A nanobody against a cyanobacterial tetratricopeptide repeat protein

The binder covers a helical surface on a tetratricopeptide repeat protein from Cyanophyceae. The surface is made mostly of leucines, valines, alanines and aromatic rings, with some polar and charged side chains among them. All structures and binding outcomes described here are computed predictions, not measurements.

The target sequence, possibly one domain of the protein: MSQQLPSITLQTSTAQMALSLLESGNYHQALQVFQQVADRDRTLDDSVNQAVCLLHLDQPEAALEICNQTLELSAAHPQAWLFKGVALYRLGQYDEAYACYAQAAAIADQQTPHPTQRPWARCWQALKTVTKRFSA

The starting nanobody, numbered sequentially along its chain like the target: QVKLQQSGGGLVQPGGSLRLSCAASESVIETNIVGWYRQAPGNQRELVATIIPDGRTYYADSVKGRFTISRDNAKNTVYLQMNNLEPGDTAVYYCNLIDFRRLADPKYYWGQGTQVTVSS

Predicted complex (target, then binder):
């Protein structure tokens, strides 16, 4: 295994294949591939992306379950809160959905510098725009 | 890529009214989750009102009947009409957009904040 060619070893992971299928709108196929990701290789993002597939396939109960499991492992995952909210909305639980959307927004704000709220913040945003986005 | 530009706000007497505006740089208001939040000194930022793509709205109990969220999709702008203002409404108000047009890569945007002060 060559450590000098990491891009070759990163191009064909099962999770990356599933994400590519999801992004091209192939939700049934993406779901099948996400389900094949071994537990030891499975990230929280993989679980949330599986929930997104389930939402597109009109399975909000299954998506809600995955989002809840993800949040038990990390309450600081903004996308898990967001898609929990989407699932709850689809299930008619509107007040709970709005609370989840608010939680997603709050956590994302805590994880992203906000220049207007931090006067001491450098112009780092212009140099690091590929890692986050904020517009004032 | 989305920029949220807030306007409105200022100093008002109790019982007065203000309208806050939040204009998006792109046509994103109709298809995403948009909300108003506020943060008073010494407090956490709290949700005030939300509007989602199908037009359903939510209001915090403390503002129900006094505040109205609305949108003008042609102008890419969301509004917060605040009536019968009370000193407890004093805060910096922020608009927020959750952009999930790309479900695998949602984005979260905040306006710059606008001060609302209710005092005699």
């Amino acid at each position: 295994m060559s450590q000098q060619l990491p891009s070759i070893t990163l191009q064909t992971s099962t999770a990356q294949m599933a994400l590519s299928l999801l992004e091209s709108g192939n939700y049934h196929q993406a779901l099948q591939v996400f389900q094949q990701v071994a537990d030891r290789d499975r990230t929280l993002d993989d679980s949330v992306n599986q929930a997104v597939c389930l939402l597109h396939l009109d399975q909000p109960e299954a998506a809600l379950e995955i989002c809840n499991q993800t949040l038990e492992l990390s309450a600081a995952h903004p996308q898990a809160w967001l898609f929990k909210g989407v699932a709850l909305y689809r299930l008619g639980q509107y007040d709970e959905a709005y609370a989840c959307y608010a939680q997603a927004a709050a956590i994302a704000d805590q994880q992203t510098p906000h220049p207007t709220q931090r006067p001491w913040a450098r112009c780092w945003q212009a140099l690091k725009t590929v890692t986050k986005r904020f517009s004032a | 890529q989305v920029k949220l530009q807030q306007s409105g706000g200022g100093l008002v007497q109790p019982g007065g009214s203000l309208r806050l505006s939040c204009a998006a740089s792109e046509s994103v208001i109709e298809t995403n989750i948009v909300g108003w939040y506020r943060q008073a000194p010494g407090n956490q930022r709290e949700l005030v009102a939300t509007i989602i793509p199908d037009g359903r709205t939510y209001y915090a109990d403390s503002v129900k009947g006094r505040f109205t969220i609305s949108r003008d999709n042609a102008k890419n702008t969301v509004y917060l009409q605040m009536n019968n203002l009370e000193p407890g409404d004093t805060a910096v108000y922020y608009c927020n957009l959750i952009d999930f047009r790309r479900l695998a890569d949602p984005k979260y945007y905040w306006g710059q904040g606008t001060q609302v002060t209710v005092s005699s």

In the starting model, the binder's CDR2 loop lies against target Tyr89, Tyr94 and Tyr98, and CDR1 meets target Tyr101. CDR3 spreads from target Leu22, Val52 and His56 across Leu82 and Phe83 to an alanine patch formed by Ala104, Ala105 and Ala108. The binder's framework also takes part, touching target Ala102, Ala105 and Asp109. Each trial alters the incumbent, the best design so far, and is compared with it.

Trial 1 makes Asn96→Arg in the binder's CDR3, and predicted binding is greatly reduced. The asparagine only grazes target Ala105, and the arginine variant cannot be placed on the target with confidence. A long, charged side chain probably fits poorly beside this nonpolar stretch of helix. The starting design remains the incumbent.

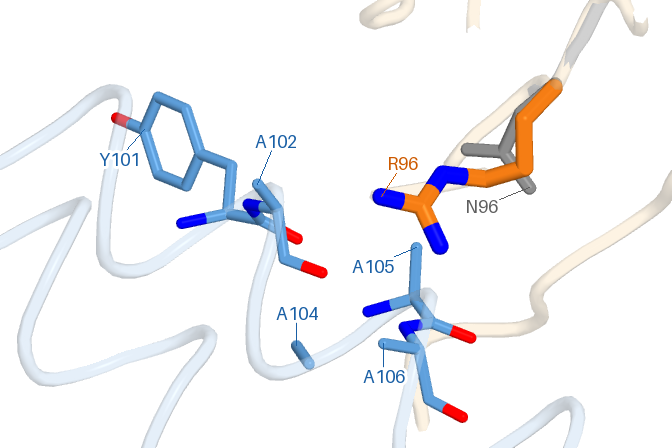
Binder Asn96→Arg is overlaid on the incumbent's pose near target Tyr101, Ala102 and Ala105, with the old side chain gray, the new one orange and target residues blue. Here and below, any dashes link polar atoms that lie close in one sampled model; a bond that most other predictions lack is treated as absent in the text.

Trial 2 pairs Arg56→Glu in CDR2 with Ile98→Val in CDR3, and predicted binding is sharply reduced. In the incumbent, binder Arg56 rests against target Tyr89 and Tyr94 and hydrogen bonds to the latter, while binder Ile98 packs against target Leu82 and Tyr101. The variant has no reliable pose and is dropped. Valine may be too short to preserve that packing, but the charge reversal could also be responsible.

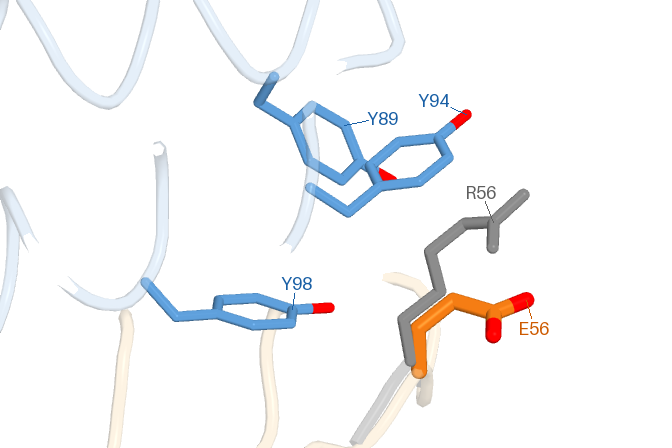
Binder Arg56→Glu is overlaid on the incumbent's pose beside target Tyr89, Tyr94 and Tyr98.

In trial 3, Ile33→Ala in CDR1 and Pro106→Arg in CDR3 leave predicted binding greatly reduced. Binder Ile33 normally leans on target Tyr101, and binder Pro106 sits against target Gln79, Leu82 and Phe83. Alanine removes nonpolar surface, while arginine replaces a compact, rigid ring with a flexible, charged chain. Either could explain why no convincing complex emerges, and neither is kept.

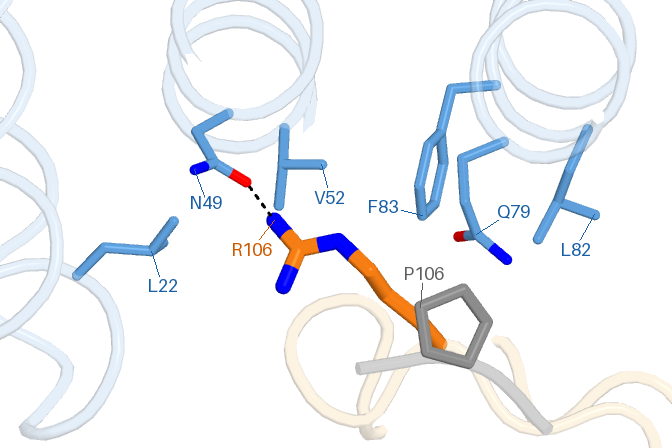
Binder Pro106→Arg is shown with target Gln79, Leu82 and Phe83.

Trial 4 makes Tyr109→Ala in CDR3, with predicted binding essentially unchanged. Neither side chain keeps a steady contact with the target, which suggests that this ring adds little to the interface. The incumbent retains its tyrosine.

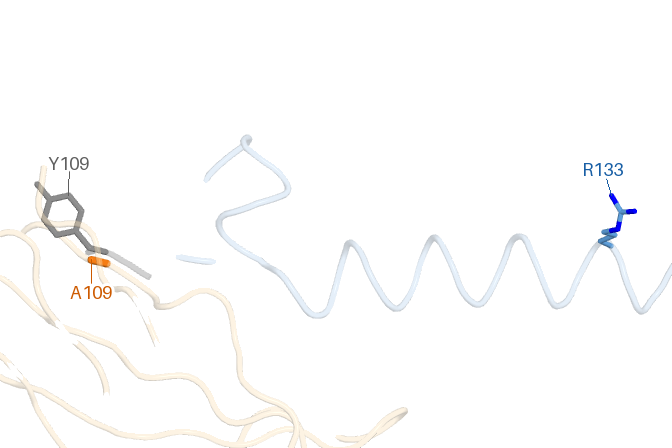
Binder Tyr109→Ala is shown with target Arg133.

Trial 5 changes the neighboring binder residue, Tyr108→His, and predicted binding is greatly reduced. The tyrosine lies across target Ala104, Ala105 and Ala108, whereas histidine yields no dependable pose. The small alanine side chains plausibly leave a shallow platform for a broad ring, which the smaller, more polar histidine covers poorly. The tyrosine stays.

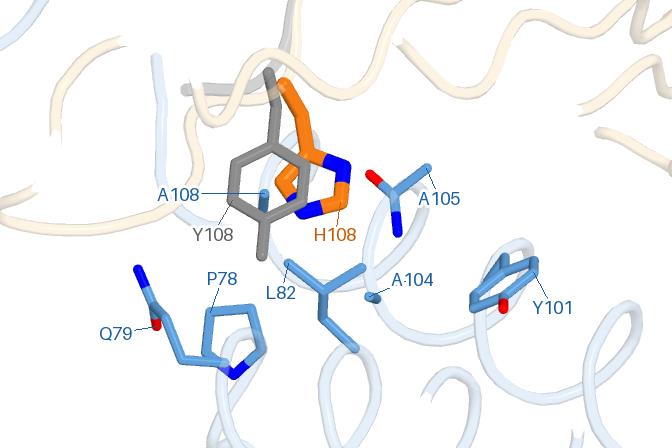
Binder Tyr108→His is overlaid on the incumbent's pose at target Ala104, Ala105 and Ala108.

Trial 6 combines Ile52→Leu in CDR2 with Asp105→Asn in CDR3, and predicted binding is about the same. Leucine keeps the isoleucine's packing against target Tyr89 and Tyr98 and also reaches Tyr101, without evident benefit. Binder position 105 has no lasting target contact, whether charged or neutral. The incumbent stands.

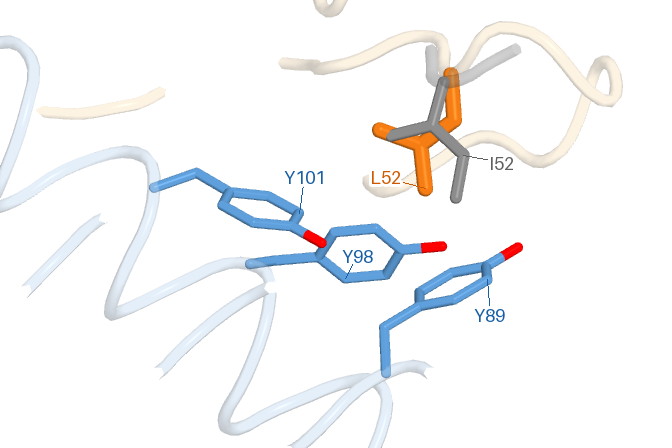
Binder Ile52→Leu is shown among target Tyr89, Tyr98 and Tyr101.

Arg56→Ser in CDR2, alone in trial 7, leaves predicted binding effectively unchanged. The arginine's packing against target Tyr89 and Tyr94 and its hydrogen bond to Tyr94 give way to a serine hydrogen bond with Tyr89. Neither length nor positive charge therefore seems necessary here, although the serine is not adopted.

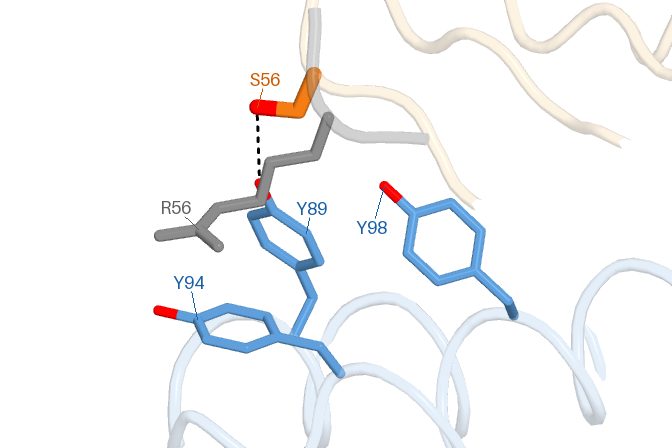
Binder Arg56→Ser is shown beside target Tyr89, Tyr94 and Tyr98.

Trial 8 makes Phe100→Met in CDR3, and predicted binding is improved. The phenylalanine only brushes target Leu82 and Val86, whereas methionine packs against target Leu82 and Phe83, and the binder's pose shifts. A flexible nonpolar chain can probably settle against this hydrophobic patch in a way the rigid ring cannot. This variant becomes the incumbent.

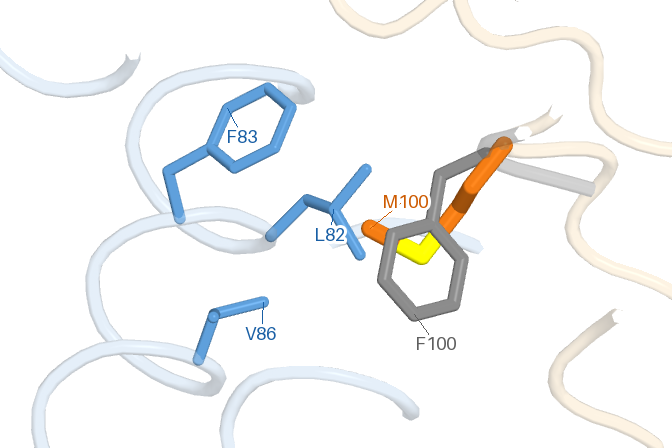
Binder Phe100→Met is shown with target Leu82, Phe83 and Val86.

With Asp54→Ala in CDR2 and Tyr108→Leu in CDR3, trial 9 gives greatly reduced predicted binding. In the incumbent, binder Asp54 hydrogen bonds to target Tyr89, and binder Tyr108 covers target Pro78 as well as the alanine patch. The variant finds no trustworthy placement and is set aside. Alanine cannot make the side-chain hydrogen bond and leucine lacks a flat face, so both may contribute.

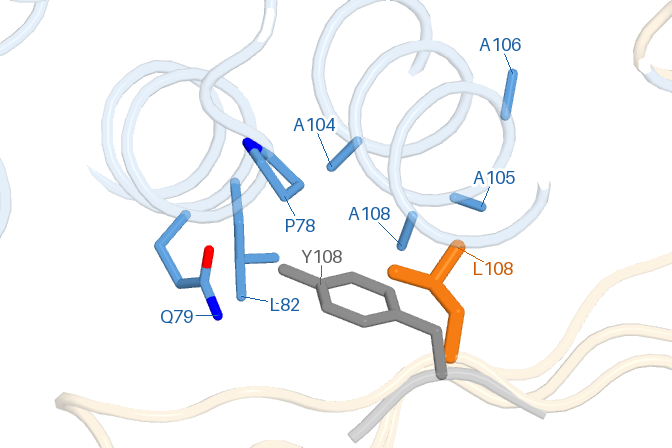
Binder Tyr108→Leu is overlaid on the incumbent's pose near target Pro78, Ala104, Ala105 and Ala108.

Trial 10 brings together Arg56→Lys in CDR2 and Ile98→Ser in CDR3, and predicted binding is severely reduced. Before the change, binder Arg56 engages target Tyr89 and Tyr94, and binder Ile98 contacts target Leu82 and Tyr101. Afterward the pose is too uncertain to read. Since position 56 tolerates even serine, the likelier cause is the loss of hydrophobic bulk at 98, though that is not tested alone. The incumbent holds.

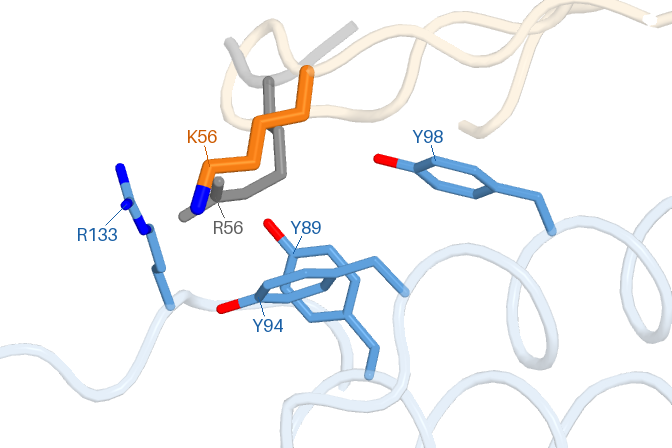
Binder Arg56→Lys is shown with target Tyr89, Tyr94 and Tyr98.

Trial 11 pairs Ile52→Thr in CDR2 with Ala104→Ser in CDR3, and predicted binding is improved. Where isoleucine packs against target Tyr89 and Tyr98, threonine packs against Tyr89 and hydrogen bonds to it. The binder's alanine only skims target Leu19, Leu22, Glu23 and Asn49, while serine hydrogen bonds to Glu23. The pose shifts too: binder Thr50 and Arg56 gain packing against target Tyr98, binder Asp54 gains it against target Tyr89, and binder Tyr108 loses it at target Pro78. Each small hydroxyl side chain appears to suit a nearby polar partner, but the credit cannot be divided. Both pass into the new incumbent.

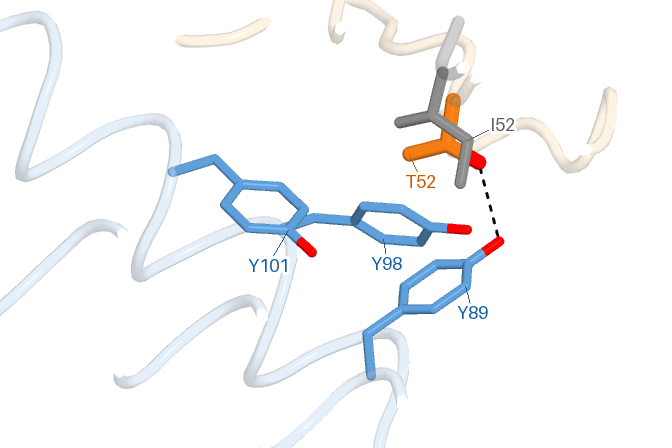
Binder Ile52→Thr is shown among target Tyr89, Tyr98 and Tyr101.

Trial 12 makes Asn96→Leu and Leu103→Tyr, both in CDR3, and predicted binding is roughly unchanged. Binder position 96 still only grazes target Ala105. The tyrosine keeps the leucine's contacts with target Val52, His56 and Phe83 and adds a hydrogen bond to target Arg90. That gain may be offset elsewhere, since packing is lost between binder Arg56 and target Tyr98 and between binder Ile98 and target Tyr101. Neither substitution is carried forward.

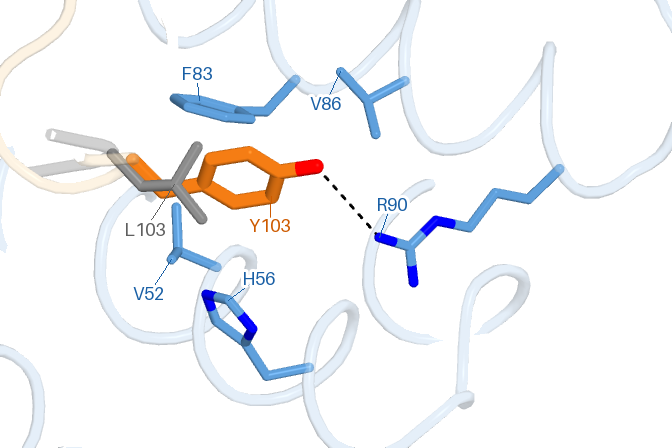
Binder Leu103→Tyr is shown with target Val52, His56, Phe83 and Arg90.

In trial 13, Arg56→Gly in CDR2 and Leu103→Trp in CDR3 give improved predicted binding. Glycine gives up the arginine's packing against target Tyr89, Tyr94 and Tyr98 and its hydrogen bond to Tyr94, leaving only faint contact with Tyr89 and Tyr98. Tryptophan retains target Val52, His56 and Phe83 and extends to Leu55 and Val86. Fuller coverage of this largely hydrophobic patch by the large indole ring is a plausible explanation, although glycine may also help. The pair is kept in the new incumbent.

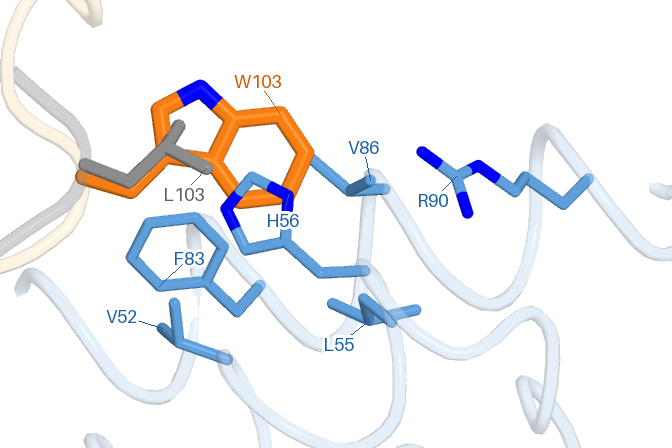
Binder Leu103→Trp is shown against target Val52, Leu55, His56, Phe83 and Val86.

Trial 14 makes Trp103→Ile in CDR3, and predicted binding is reduced. Isoleucine still meets target Val52 and Phe83 but loses Leu55, His56 and Val86. This lone substitution supports the view that the indole's reach matters, beyond simply being hydrophobic. Tryptophan stays.

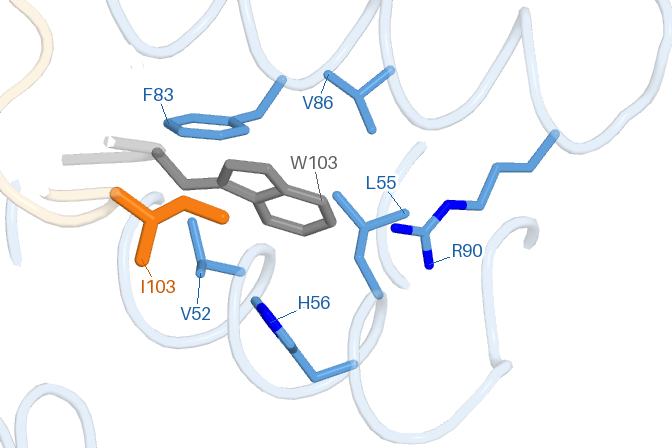
Binder Trp103→Ile is shown against target Val52, Leu55, His56, Phe83 and Val86.

Trial 15 combines Trp103→Val and Pro106→Arg in CDR3, leaving predicted binding greatly reduced. Valine is probably too small to span the tryptophan's patch, and arginine again replaces the proline that fits against target Gln79, Leu82 and Phe83. With no credible pose for the variant, the two effects cannot be separated. The incumbent is retained.

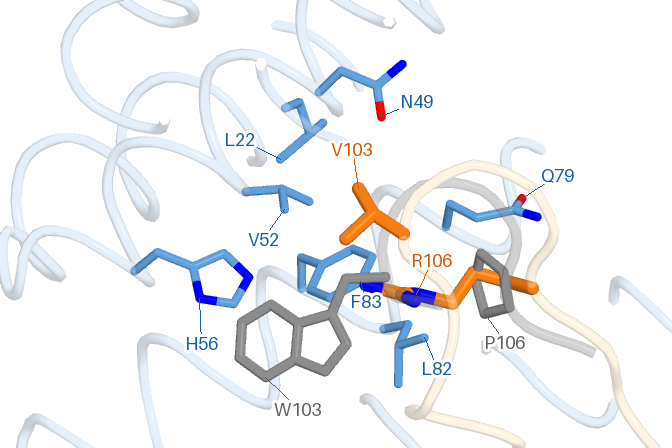
Binder Trp103→Val and Pro106→Arg are overlaid on the incumbent's pose near target Val52, His56, Gln79, Leu82 and Phe83.

Trial 16 makes Ser104→Ala and Tyr108→Met in CDR3, and predicted binding is sharply reduced. In the incumbent, the serine hydrogen bonds to target Glu23, and the tyrosine covers the alanine patch and, once more, target Pro78. The variant cannot be positioned reliably and is discarded. Earlier incumbents manage with alanine at binder position 104, so the missing ring is the stronger suspect, though the lost hydroxyl may add to the cost.

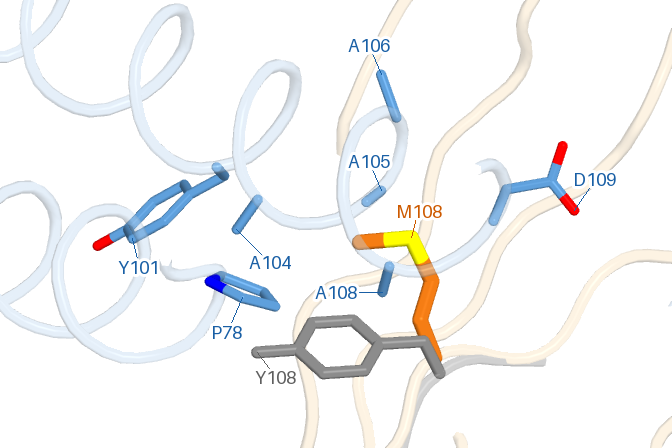
Binder Tyr108→Met is overlaid on the incumbent's pose at target Pro78, Ala104, Ala105 and Ala108.

With Thr52→Ile in CDR2 and Tyr108→Gln in CDR3, predicted binding in trial 17 is greatly reduced. The threonine touches target Tyr89 and Tyr98, and isoleucine cannot reproduce its hydrogen bond to Tyr89. Glutamine offers a polar amide where the tyrosine covers target Pro78 and the alanines. No clear pose results, and the incumbent stands. Because the starting design accommodates isoleucine, the change at binder position 108 probably weighs more.

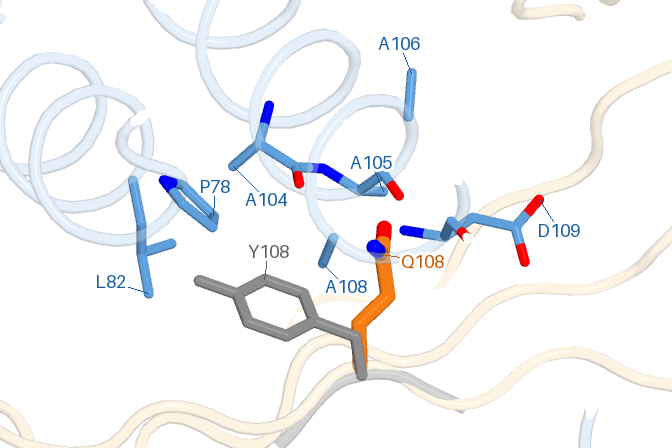
Binder Tyr108→Gln is overlaid on the incumbent's pose beside target Pro78, Ala104, Ala105 and Ala108.

The best design overall comes from trial 13 and carries Ile52→Thr, Arg56→Gly, Phe100→Met, Leu103→Trp and Ala104→Ser. Its predicted binding is greatly improved over the start, and its interface is modelled with confidence.

The final sequence: QVKLQQSGGGLVQPGGSLRLSCAASESVIETNIVGWYRQAPGNQRELVATITPDGGTYYADSVKGRFTISRDNAKNTVYLQMNNLEPGDTAVYYCNLIDMRRWSDPKYYWGQGTQVTVSS

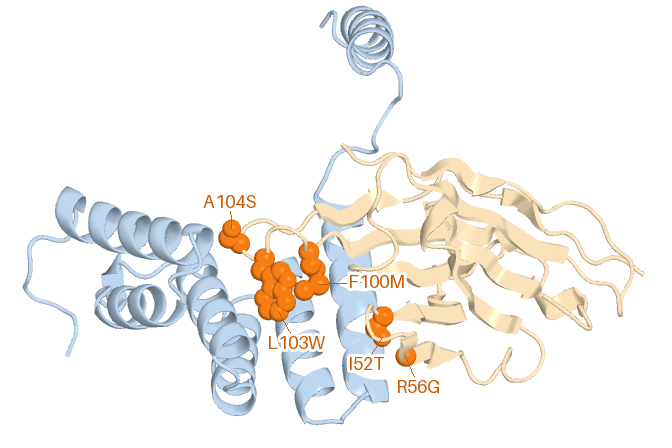
The whole final complex is shown with the target pale blue, the binder pale orange and the side chains that differ from the start as orange spheres.

On this target, the predictions favor a CDR3 that lays broad rings over the nonpolar surface. Binder Trp103 covers target Val52, Leu55, His56, Phe83 and Val86, and binder Tyr108 covers target Pro78 and the alanine patch. At binder position 100, flexible methionine suits target Leu82 and Phe83 better than phenylalanine does. Single substitutions support each of these preferences. Binder Ile98 and Pro106, which also meet target Leu82, look worth keeping, although that evidence comes only from paired changes.

For polar contacts, the predictions favor small hydroxyl side chains, with binder Thr52 at target Tyr89 and binder Ser104 at target Glu23, supported as a pair. The final model also joins binder Asp54 to target Tyr89 by a hydrogen bond, and binder Arg102 and Arg45 to target Glu23 and Asp109, respectively, by salt bridges. None of these is tested alone, nor is the packing from binder Ile33, Tyr37, Leu47, Thr50, Tyr58 and Trp110. Binder positions 56, 105 and 109 appear to allow some latitude. The predictions argue against arginine at binder position 96, a smaller aliphatic side chain at 103 and replacing the tyrosine at 108, and less certainly against shortening the side chain at 98 or putting arginine at 106.